Researcher: The target is Immunity protein 30 domain-containing protein from Treponema, possibly one domain of it.

Target sequence: MNELIKKYIELLFSEGNKNKRDIIINLGLLIEKNTDKENPTDYVQLLPSDLLVVNLSEEEKNYILDELIYFLSKGRNYYDSVIWAIGKSYDEKFIEKALETVIHEKLYVYKDVLQQINFVVDIIKSEKIDELLSTINLMLKFG

Starting nanobody, numbered sequentially: EVQLVESGGGVVQPGGSLRLSCVASRISSSLILMAWYRQTPGNQRDWLATILYSGTTGYADSVKGRFTVSRDNAKNTVYLQMNSLRPEDTALYYCRDDMREYWGQGTLVTVSS

Modeller: All structures and binding outcomes here come from prediction, not measurement.

Researcher: Is binding preserved, improved or reduced following S29R+I32L in CDR1?

Modeller: Greatly reduced, by prediction. S29 hydrogen-bonds to target D80, and I32 rests against target R21 and I25. The variant cannot be placed reliably, so contacts offer no explanation.

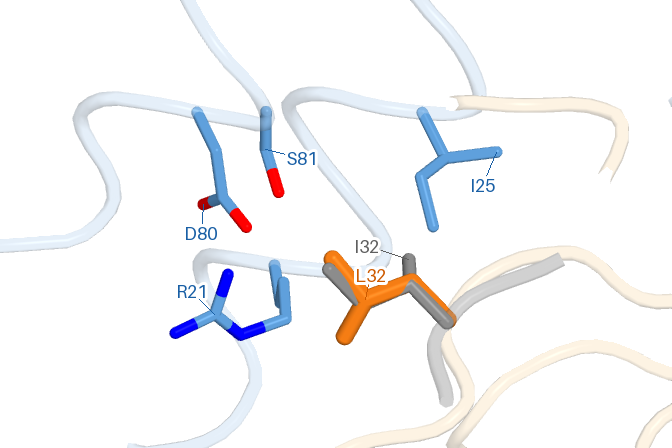
I32L near target R21, I25 and D80, with the old side chain gray, the new orange and target residues blue. Each close-up shows one of several predicted models, with close polar atoms joined by dashes; the text counts only contacts that most of the models share.

Researcher: Does T50R+L52M in CDR2 gain or lose affinity?

Modeller: It loses predicted affinity. R50 keeps threonine's contact with target L46 and bonds to its backbone, while M52 touches target D22 as well as I25. However, binder S29 loses its hydrogen bond, so the larger residues may shift the fit.

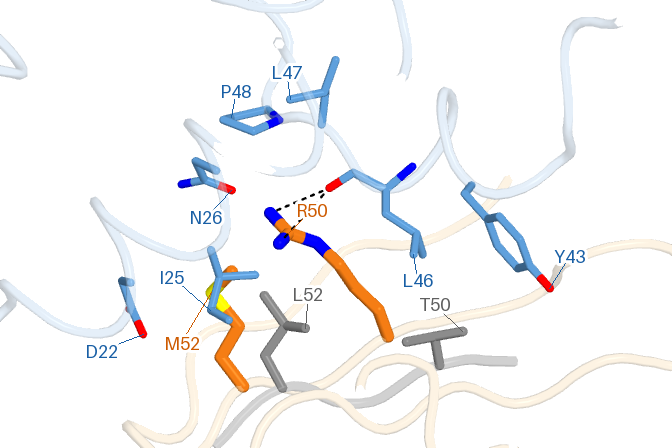
T50R+L52M near target D22, I25 and L46.

Researcher: Suppose L52R+G58N were introduced into CDR2. What would happen?

Modeller: Binding would likely improve, making this the incumbent. Arginine retains leucine's contact with target I25, adding a salt bridge to D22 and hydrogen bonds to N26 and the D22 and L46 backbones. G58 only grazes target L46, whereas N58 lies against it and bonds to the Q45 backbone. These polar links plausibly outweigh some packing lost elsewhere.

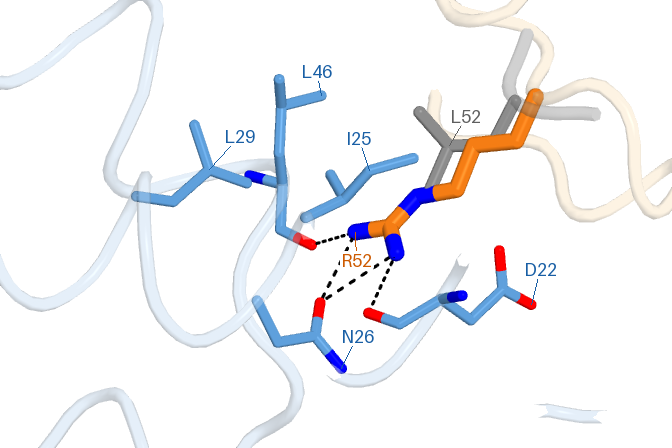
L52R near target D22, I25, N26 and L46.

Researcher: True or false: M34V+D98L weakens that incumbent.

Modeller: False, predicted binding strengthens, and both mutations carry forward. CDR1 position 34 has no lasting target contact either way. In CDR3, D98 skims target W84, while L98 meets Y43 and bonds to W84 through its backbone. Binder Y37 and R96 also engage target D42. Replacing a charge with leucine may suit these aromatic neighbours.

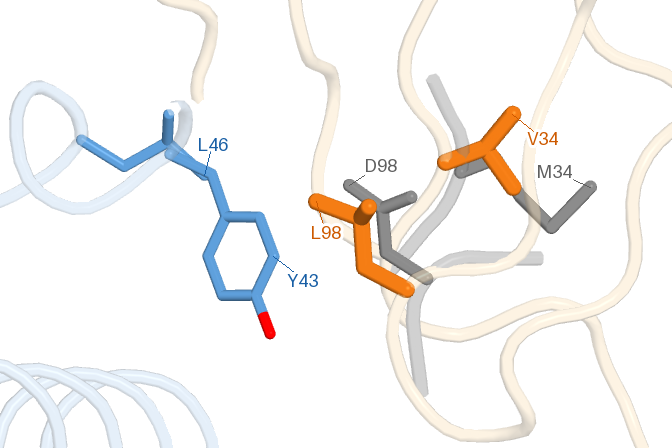
D98L+M34V, with target Y43 and L46.

Researcher: Is binding preserved, improved or reduced following S29A+Y53G?

Modeller: Reduced, in the prediction. S29 now hydrogen-bonds to target Q115, and alanine, lacking the hydroxyl, merely brushes it. In CDR2, glycine gives up Y53's faint contact with target R21. Either loss could matter.

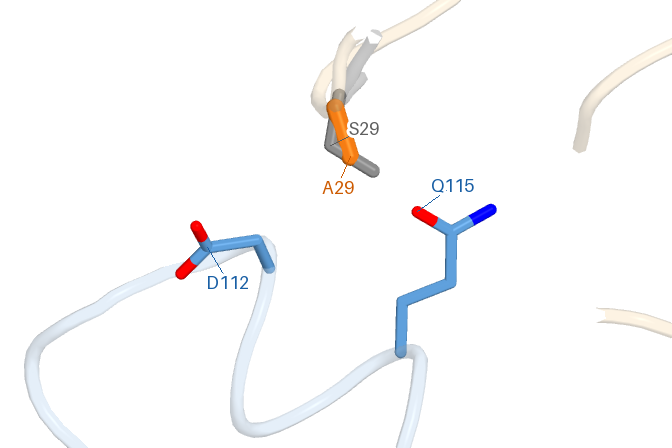
S29A near target D112 and Q115.

Researcher: Does S30R+T56V gain or lose affinity against the incumbent?

Modeller: It gains predicted affinity and becomes the incumbent. In CDR1, S30 has no persistent contact, but arginine reaches target D112 for a salt bridge, despite the like charge of target R21 nearby. CDR2 position 56 only grazes target D22 either way, so the bridge is the likelier cause.

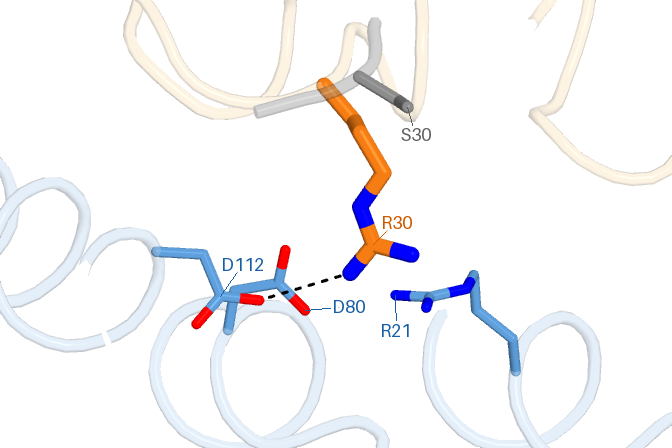
S30R near target R21, D80 and D112.

Researcher: Suppose we introduce T50Q+V56P. What happens?

Modeller: Binding would probably weaken sharply. Position 50 still meets target L46 and position 56 still skims D22, though binder N58 loses L46. That hardly explains so large a drop; proline may strain CDR2.

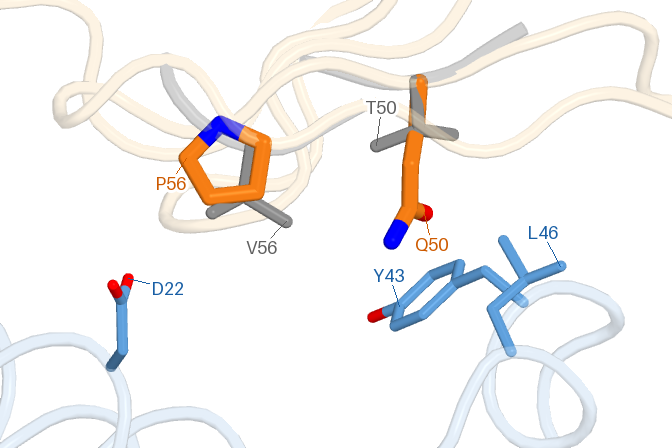
T50Q+V56P near target D22, Y43 and L46.

Researcher: True or false: S28R+S54D makes a weaker binder.

Modeller: True, much weaker as modelled. CDR1 position 28 stays marginal, near target Q115. In CDR2, S54 hydrogen-bonds to target D22, and aspartate replaces that bond with two neighbouring negative charges, which probably repel.

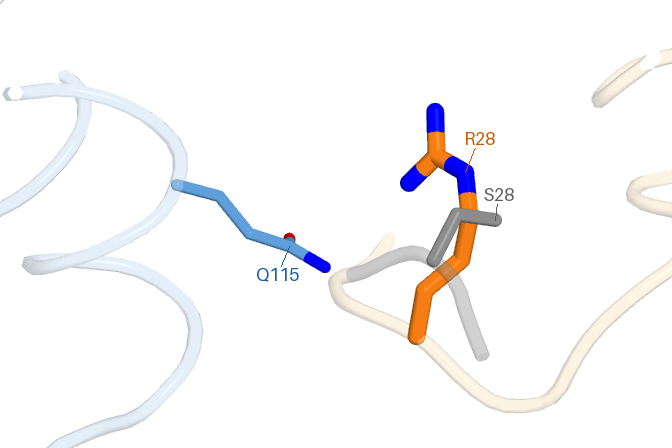
S28R near target Q115.

Researcher: Is binding preserved, improved or reduced following R96N+R100F in CDR3?

Modeller: Predicted binding is greatly reduced. F100 extends arginine's contact with target F119 to Q115 and Q116. But the short, neutral N96 loses the salt bridge to target D42, and binder S29 loses its bond to Q115. Extra packing apparently cannot compensate.

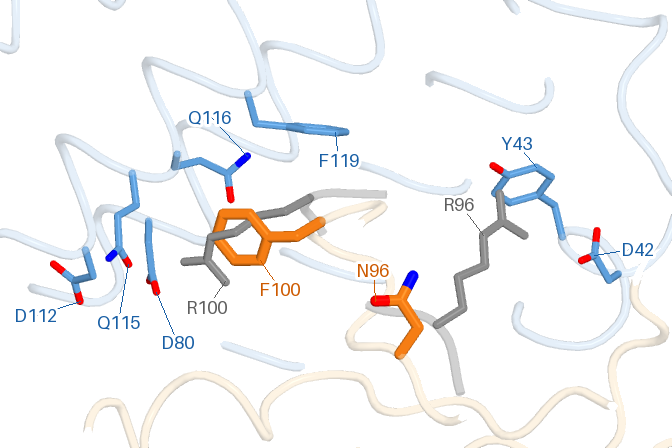
R96N+R100F near target D42, Q115, Q116 and F119.

Researcher: Does M99T+R100M in CDR3 gain or lose affinity?

Modeller: It loses affinity, by prediction. Threonine keeps methionine's contacts with target W84 and Q116 but no longer reaches S81. M100 trades target F119 for Q115 and Q116. Binder L33 also loses W84, and S29 its bond to Q115, suggesting a disturbed fit.

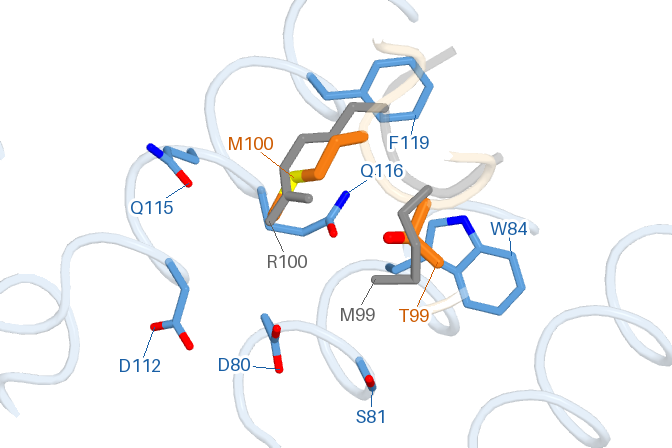
M99T+R100M near target S81, W84, Q116 and F119.

Researcher: Suppose N58M+M99Y were introduced. How would binding respond?

Modeller: It would probably weaken. M58 still meets target L46. Y99 keeps target S81 and W84 and hydrogen-bonds to S81, but loses the backbone bond to Q116. Binder R96 and Y37 also lose contacts with target D42, perhaps because the rigid ring displaces CDR3.

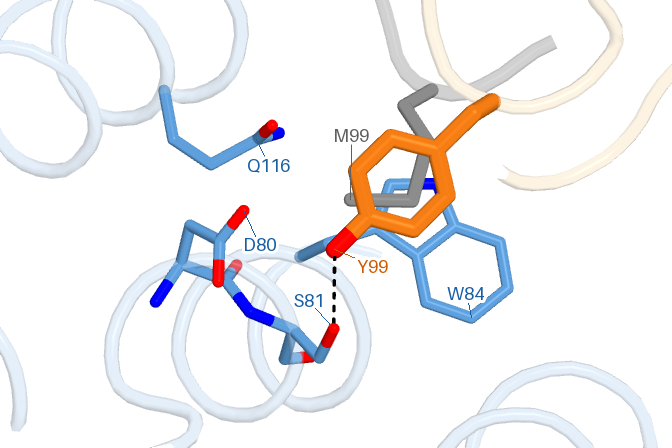
M99Y near target S81, W84 and Q116.

Researcher: True or false: L33G+T50D weakens binding.

Modeller: True, drastically in the prediction. No dependable binding arrangement emerges, so reasons are tentative. Glycine removes the CDR1 side chain that meets target W84, and aspartate puts a charge where T50 meets nonpolar target L46.

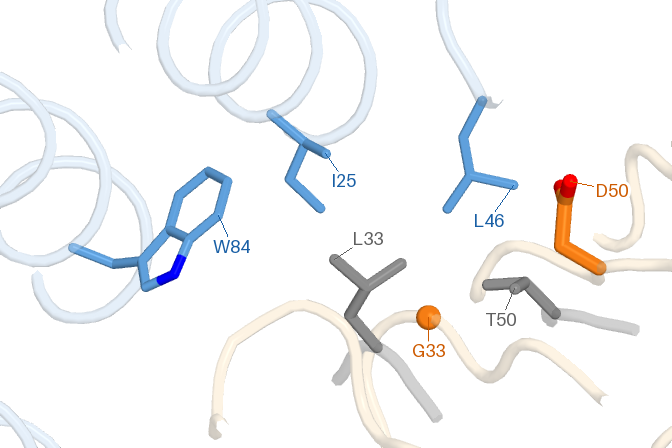
L33G+T50D near target I25, L46 and W84.

Researcher: Is binding preserved, improved or reduced following I32F+T50D?

Modeller: Greatly reduced, as computed, and again the placement is uncertain. Phenylalanine adds bulk where I32 meets target R21. Both T50D variants behave alike, casting suspicion on aspartate beside target L46 without isolating it.

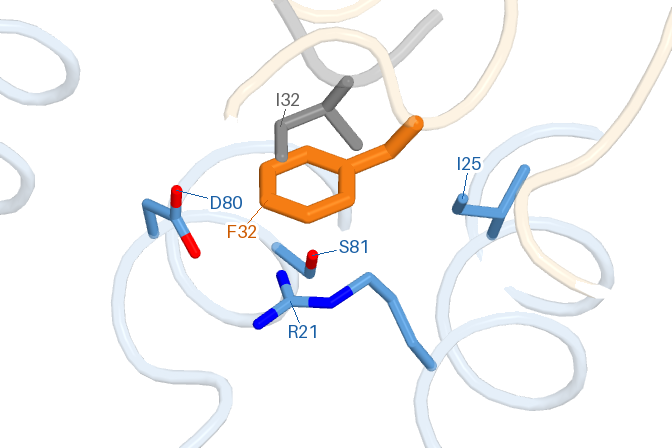
I32F near target R21, I25 and D80.

Researcher: Does L98V+E101W in CDR3 gain or lose affinity?

Modeller: It loses much predicted affinity. The shorter V98 no longer reaches target Y43. W101 finds target F119 and I123 but sacrifices glutamate's hydrogen bond to Y43. Binder L33, Y37 and N58 also lose packing, so releasing Y43 may unsettle the wider interface.

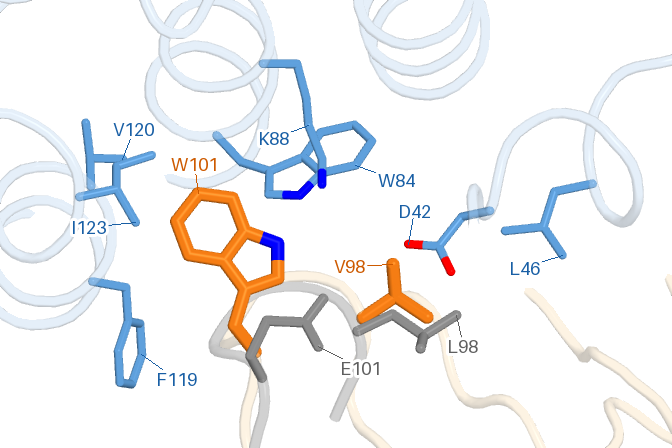
L98V+E101W near target D42, W84, F119 and I123.

Researcher: Suppose we introduce I32F+R100S. What follows?

Modeller: Binding would likely fall steeply. F32 still touches target R21, and S100 still touches F119. The visible damage lies elsewhere: binder S29 loses its bond to target Q115, and R96 its bridge to D42, although binder E101 gains one to target K88.

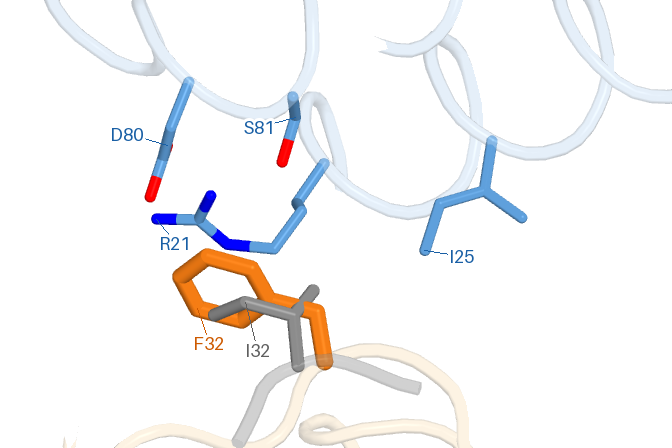
I32F beside target R21, I25 and S81.

Researcher: True or false: S29I+R52L makes a weaker binder.

Modeller: True, far weaker by prediction. I29 loses serine's contacts with target D112 and Q115. L52 touches target D22 but cannot reproduce arginine's salt bridge or hydrogen bonds. Binder R30 also loses target D112, and new contacts from binder Y53 evidently do not compensate.

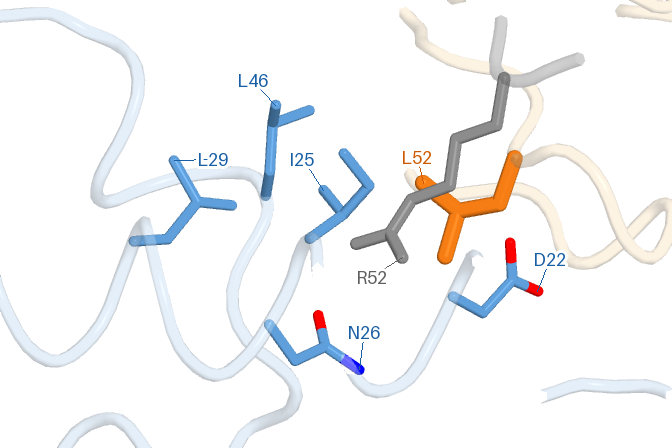
R52L near target D22, I25 and N26.

Researcher: Which design is best overall?

Modeller: The one carrying S30R+M34V+L52R+T56V+G58N+D98L. It is predicted to bind far better than the start, with a confidently modelled interface.

Final sequence: EVQLVESGGGVVQPGGSLRLSCVASRISSRLILVAWYRQTPGNQRDWLATIRYSGVTNYADSVKGRFTVSRDNAKNTVYLQMNSLRPEDTALYYCRDLMREYWGQGTLVTVSS

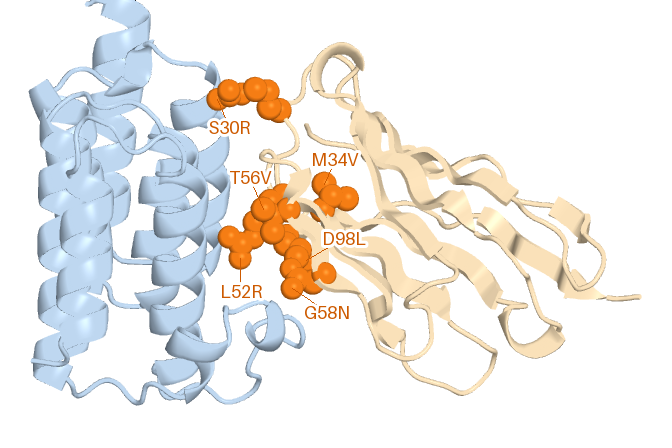
The final complex, with the target pale blue, the binder pale orange and changed side chains as orange spheres.

Researcher: What does this target want from a binder?

Modeller: Mutations came in pairs, so individual roles are inferred. The predictions favor arginines facing the target's acids: binder R52 at D22, R30 at D112 and R96 at D42. They favor small hydroxyl side chains at binder 29 and 54, bonding to target Q115 and D22, and glutamate at 101, bonding to target Y43.

For packing, they favor binder L98 against target Y43, L33 and M99 against W84, I32 against R21, R100 against F119, and T50 and N58 against L46. They disfavor negative charge beside target D22 or L46, larger residues at binder 32 or 50, and trading salt bridges or hydrogen bonds for extra hydrophobic contact.